A histidine on a helix of the target, the 3'(2'),5'-bisphosphate nucleotidase CysQ from Acuticoccus, lies against the CDR3 loop of our binder, a nanobody. Around it are hydrophobic side chains, exposed backbone and several arginines.

The target sequence: MAADDVARDTALLVEAVRTAGTLARRFFDGDVKSWMKDDASPVSEADIAVDQRLSEILRAARPGYGWLSEELGFAGEGMRTFVVDPIDGTRAFLRKERAWSVVAAVVERGRPVAAAVFEPMRDACYTATVGTGAFRNGERLHVSMRTSLDGAQVALPGPLYRDGGFREAGVERCKWIPSLALRLARVGEGRIDGCVTKQGPHHWDLAAADLIVHEAGGTLTTLTGTVLRYDTDATSHGPAVAGPLGLVDALRRLAVAHESRAA

The starting nanobody: EVQLVESGGGVVQPGGSLRLSCAASGFTFGIHYMYWYRQAAGIERELIARIGFEGRASYVDSVKGRFTISRDNSENTMYLQMNSLRAEDTGLYYCAKPDIYSYEPLGLIWGQGTLVTVSS

All structures and binding effects here are computed predictions, and none has been measured. Numbering is sequential along each chain rather than by an antibody scheme. Each mutant is made from, and compared with, the best nanobody so far, which we call the template.

## Y101W and G107S

In CDR3, Y101 hydrogen-bonds to target E108 and rests against R109 and R111, while the binder's G107 grazes target V227. True or false: with Y101W and G107S, the nanobody no longer binds as well as the template?

True, predicted binding is far weaker, and no reliable pose emerges. The larger ring may not fit, or the loop may need glycine's flexibility; we cannot separate the two.

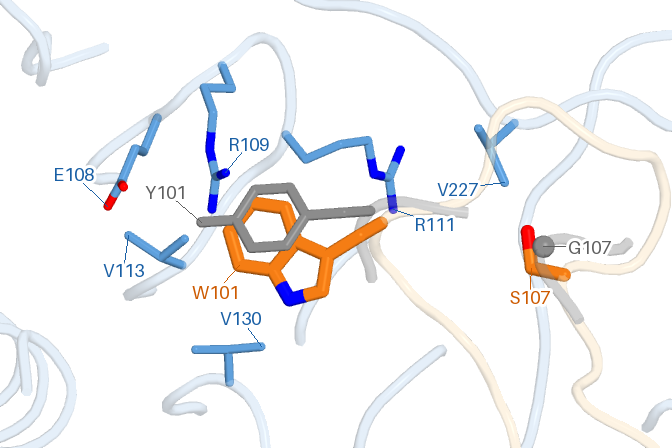
Y101W and G107S near target E108, R109, R111 and V227, with old side chains gray, new ones orange and target residues blue. Throughout, dashed lines are the polar contacts of just the one model drawn; the text counts only contacts that most of the models share.

## Y33S

Y33 in CDR1 hydrogen-bonds to target H142 and the A216 backbone, and lies against A216 and G217. Which way does affinity move with Y33S?

Sharply downward, in the prediction, with no convincing complex. Serine keeps a hydroxyl but probably lacks the ring's reach and surface.

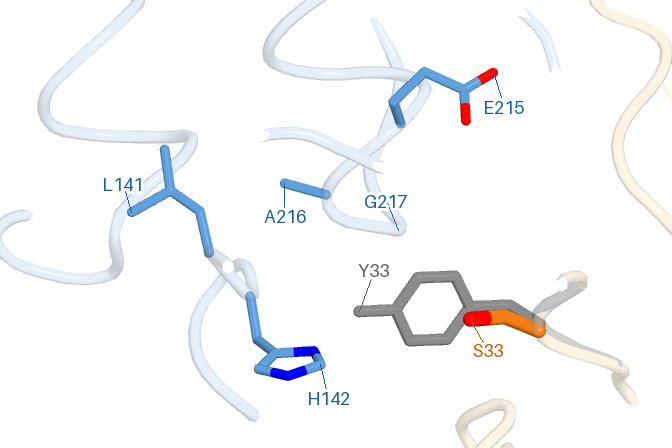
Y33S overlaid on the template's pose, near target H142, A216 and G217.

## I100M

I100 in CDR3 nestles among target R111, P112, V130, L211 and H214, its backbone hydrogen-bonded to R111. Your verdict on I100M: tighter, looser or the same?

Far looser, as computed, and the pose becomes uncertain. Both residues are hydrophobic, so this pocket seems to select for shape.

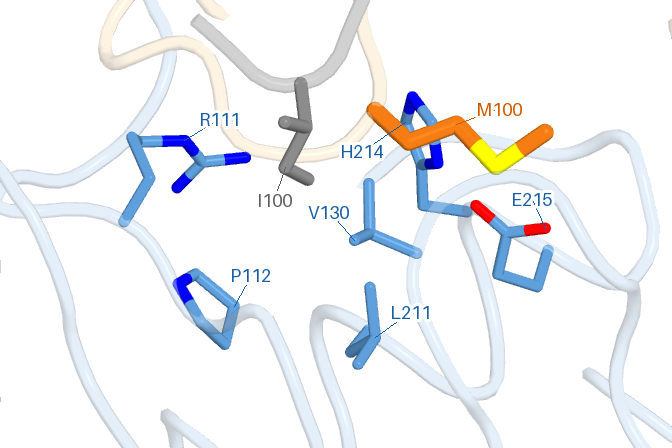
I100M overlaid on the template's pose, among target P112, V130, L211 and H214.

## Y103R

Y103 in CDR3 leans on target R111, V227 and R229. True or false: Y103R weakens binding?

False; predicted binding is about the same, and the template stays. The arginine sits near the like charge of target R229, and binder I100 loses some packing. A new salt bridge from binder E44 to target R253 may compensate.

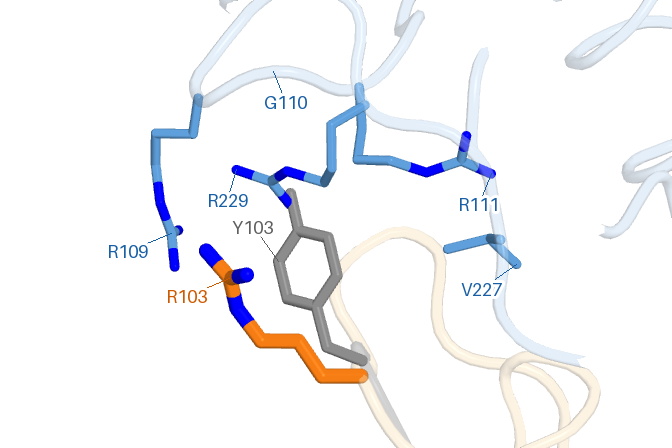
Y103R beside target R111, V227 and R229.

## L108I

L108 in CDR3 touches target L245. Where does L108I send the affinity?

Steeply downward, by prediction, leaving no dependable pose. Moving the branch closer to the backbone may spoil the fit or disturb the loop.

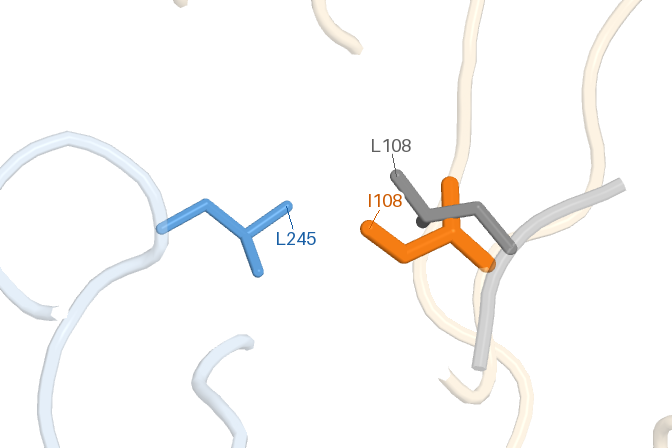
L108I beside target L245.

## S58Y

S58 in CDR2 sits against target M145. Is binding tighter, looser or unchanged with S58Y?

Much looser, according to the model, which cannot place the nanobody with confidence. There is probably too little room for a ring.

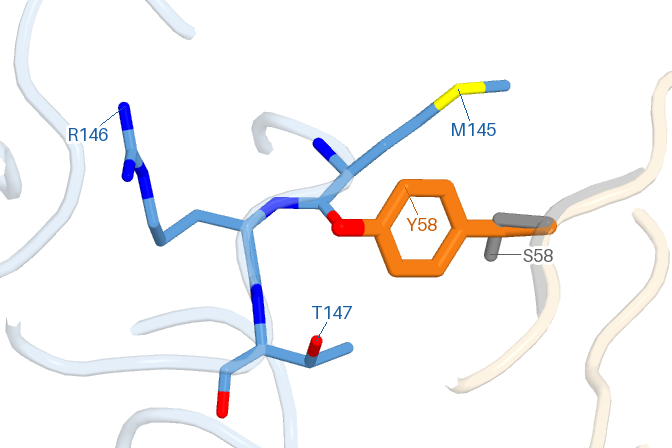
S58Y overlaid on the template's pose, near target M145, R146 and T147.

## R50L and Y103R

R50 in CDR2 hydrogen-bonds to the backbone of target S144, and binder Y103 still meets target R111, V227 and R229. True or false: with R50L and Y103R, the mutant falls short of the template?

False; it is predicted to bind better, and both mutations carry forward. L50 packs against target M145, while R103 again lies near target R229. Binder Y33 trades its hydrogen bonds for one to the target's V143 backbone. Since Y103R alone changes little, the gain probably comes from leucine, a natural partner for methionine.

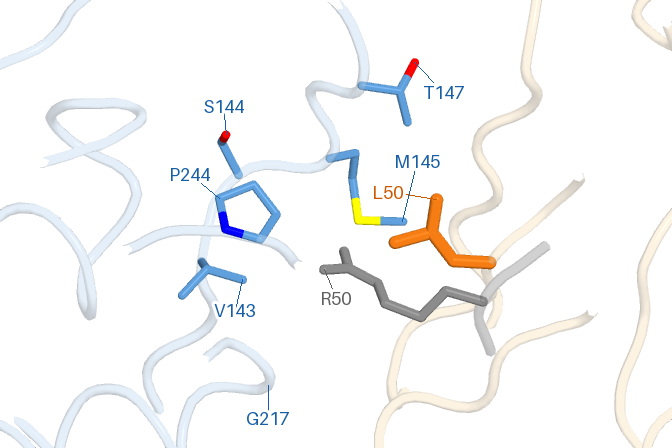
R50L beside target S144 and M145.

## Y101D

In this template, Y101 lies along target R109 and R111. Which way does affinity go with Y101D?

Far downward, as modelled, with no trustworthy pose. A negative charge looks attractive beside arginines, but short aspartate apparently cannot replace the ring's broad contact.

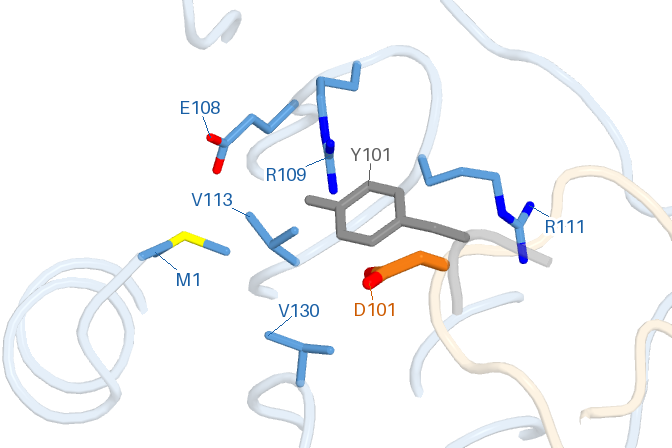
Y101D overlaid on the template's pose, near target E108, R109 and R111.

## P98L

P98 in CDR3 only brushes target H214 and L245. What is your call on P98L: tighter, looser or the same?

Tighter, by prediction, and this becomes the template. Leucine reaches target H214, G217, G218 and L245, likely filling space that proline leaves empty. Binder L106 also gains contact with target D249, though binder E44 loses its salt bridge.

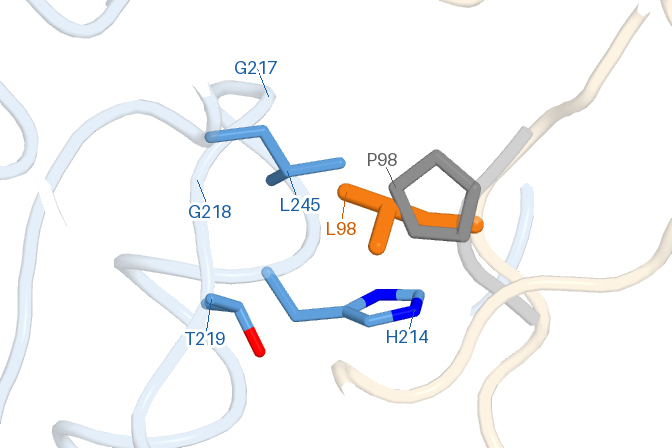
P98L among target H214, G217, G218 and L245.

## L98S

L98 now covers target H214, G217, G218 and L245. In which direction does L98S move affinity?

Downward, the calculation says, so leucine stays. Serine merely skims target H214, supporting the idea that this space rewards hydrophobic bulk.

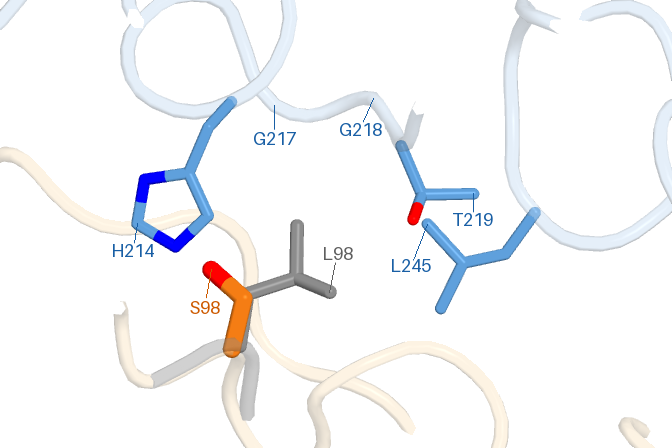
L98S among target H214, G217, G218 and L245.

## Y33S and Y101K

Y33 now contacts target H142, V143, M145 and G217, while binder Y101 bonds to target E108 and lies along R109 and R111. Do Y33S and Y101K make binding tighter, looser or no different?

Far looser, in the prediction, with no credible pose. Y33S alone harms the starting design and may suffice here, so any cost of lysine among the arginines remains unresolved.

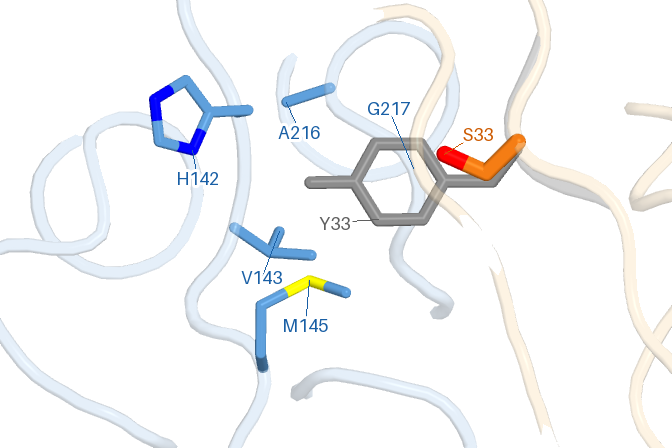
Y33S overlaid on the template's pose, near target H142, V143, M145 and G217.

## I31N

I31 in CDR1 rests against target T132 and R140. True or false: with I31N, the nanobody binds less well?

False; predicted binding improves, and N31 joins the template. Asparagine keeps the contact with target T132 and adds hydrogen bonds to R140 and the G131 backbone, so an amide appears to suit this polar patch. Binder F53 and L106 also pick up target A216 and L245, respectively.

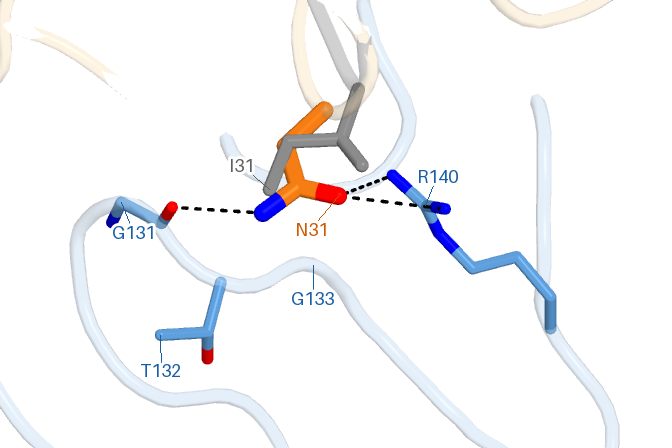
I31N beside target G131, T132 and R140.

## F53Y

F53 in CDR2 lies on target R140, H142 and A216. True or false: F53Y costs the nanobody affinity?

False; it is predicted to bind about as well, and the template keeps F53. Tyrosine hydrogen-bonds to the target's L141 backbone but gives up H142 and A216, while binder R56 gains a bond to target H142. The gains and losses may cancel.

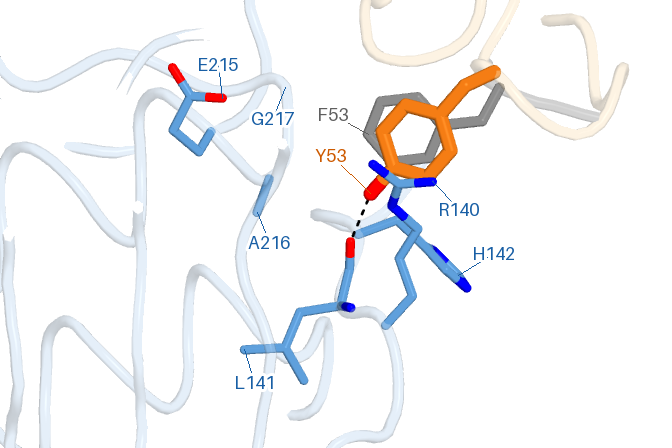
F53Y near target R140, L141, H142 and A216.

## I100T

I100 occupies its pocket between target R111, P112, V130, L211 and H214. Where does affinity head with I100T?

A long way down, as computed. The backbone bond to target R111 survives, but threonine packs only against V130. It is branched like isoleucine, yet probably too small and polar.

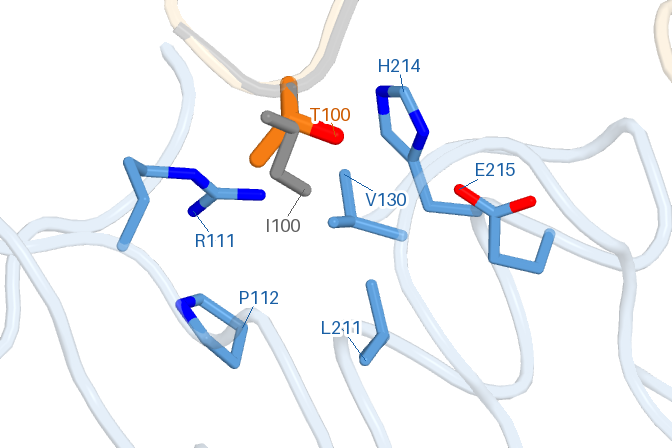
I100T among target R111, V130, L211 and H214.

## L50F and Y101V

L50 touches target M145, and binder Y101 engages target E108, R109 and R111. How do you judge L50F with Y101V: tighter, looser or the same?

Much looser, by prediction. F50 keeps target M145 and adds T147, but valine makes no lasting contact, and binder L98 and I100 lose some packing. Losing tyrosine is the likelier cause, although neither mutation is tested alone.

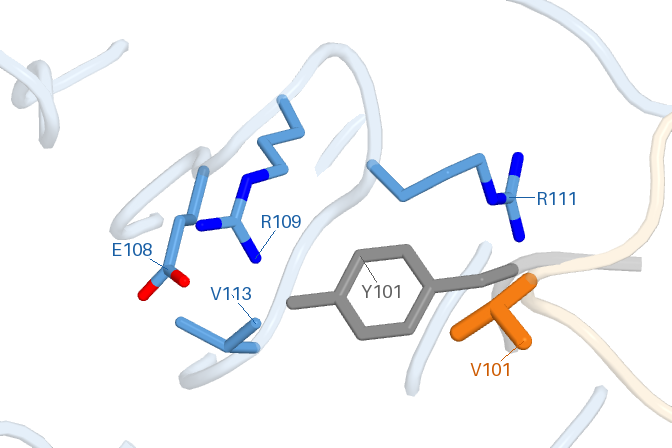
Y101V near target E108, R109 and R111.

## I100M in the current template

The template has changed since we first saw methionine here, but I100 still contacts target R111, P112, V130, L211 and H214. True or false: I100M weakens binding in this setting?

True, predicted binding is far weaker. Methionine stays in the pocket but loses target V130, and binder Y101 and L106 lose their hydrogen bonds to target E108 and T219. The longer side chain may displace CDR3, at a cost that new contacts elsewhere do not repay.

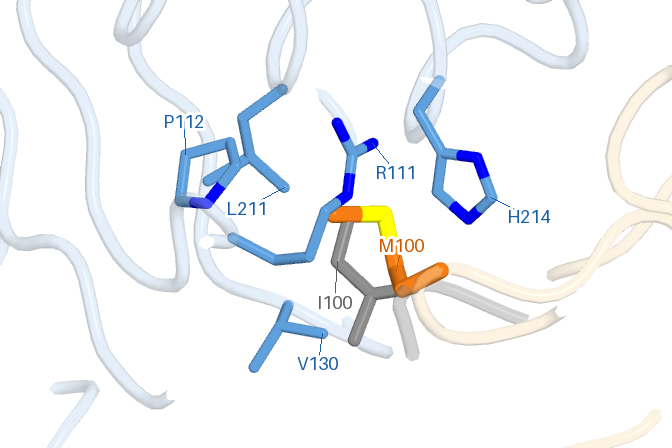
I100M among target R111, P112, V130, L211 and H214.

## What the target wants

The best design carries I31N, R50L, P98L and Y103R, and is predicted to bind far better than the start, with a confidently modelled interface.

Its sequence: EVQLVESGGGVVQPGGSLRLSCAASGFTFGNHYMYWYRQAAGIERELIALIGFEGRASYVDSVKGRFTISRDNSENTMYLQMNSLRAEDTGLYYCAKLDIYSREPLGLIWGQGTLVTVSS

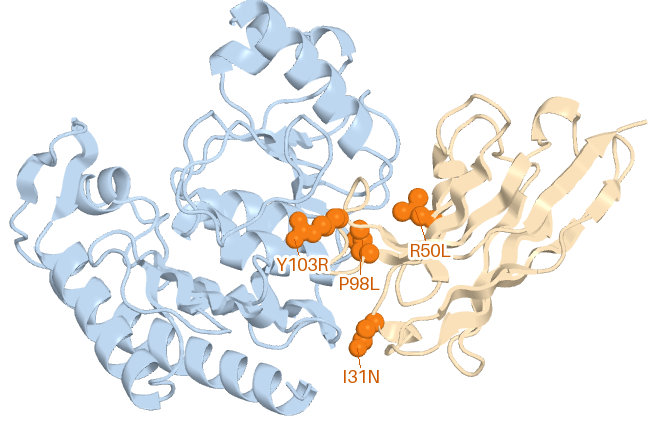
The final complex, with the target pale blue, the binder pale orange and side chains that differ from the start as orange spheres.

So what would you give a binder for this site? In CDR3, the predictions favor isoleucine at 100 for the pocket beside target H214, tyrosine at 101 against target E108, R109 and R111, and leucines at 98 and 108 against target L245. In the other loops, they favor tyrosine at 33, a hydrogen-bonding asparagine at 31 and, beside target M145, a small residue at 58 and probably leucine at 50.

Binder position 53 accepts phenylalanine or tyrosine, and 103 tyrosine or arginine. The predictions advise against removing the rings at 33 and 101, shrinking 98 or crowding 58, and against even seemingly mild swaps at 100 and 108.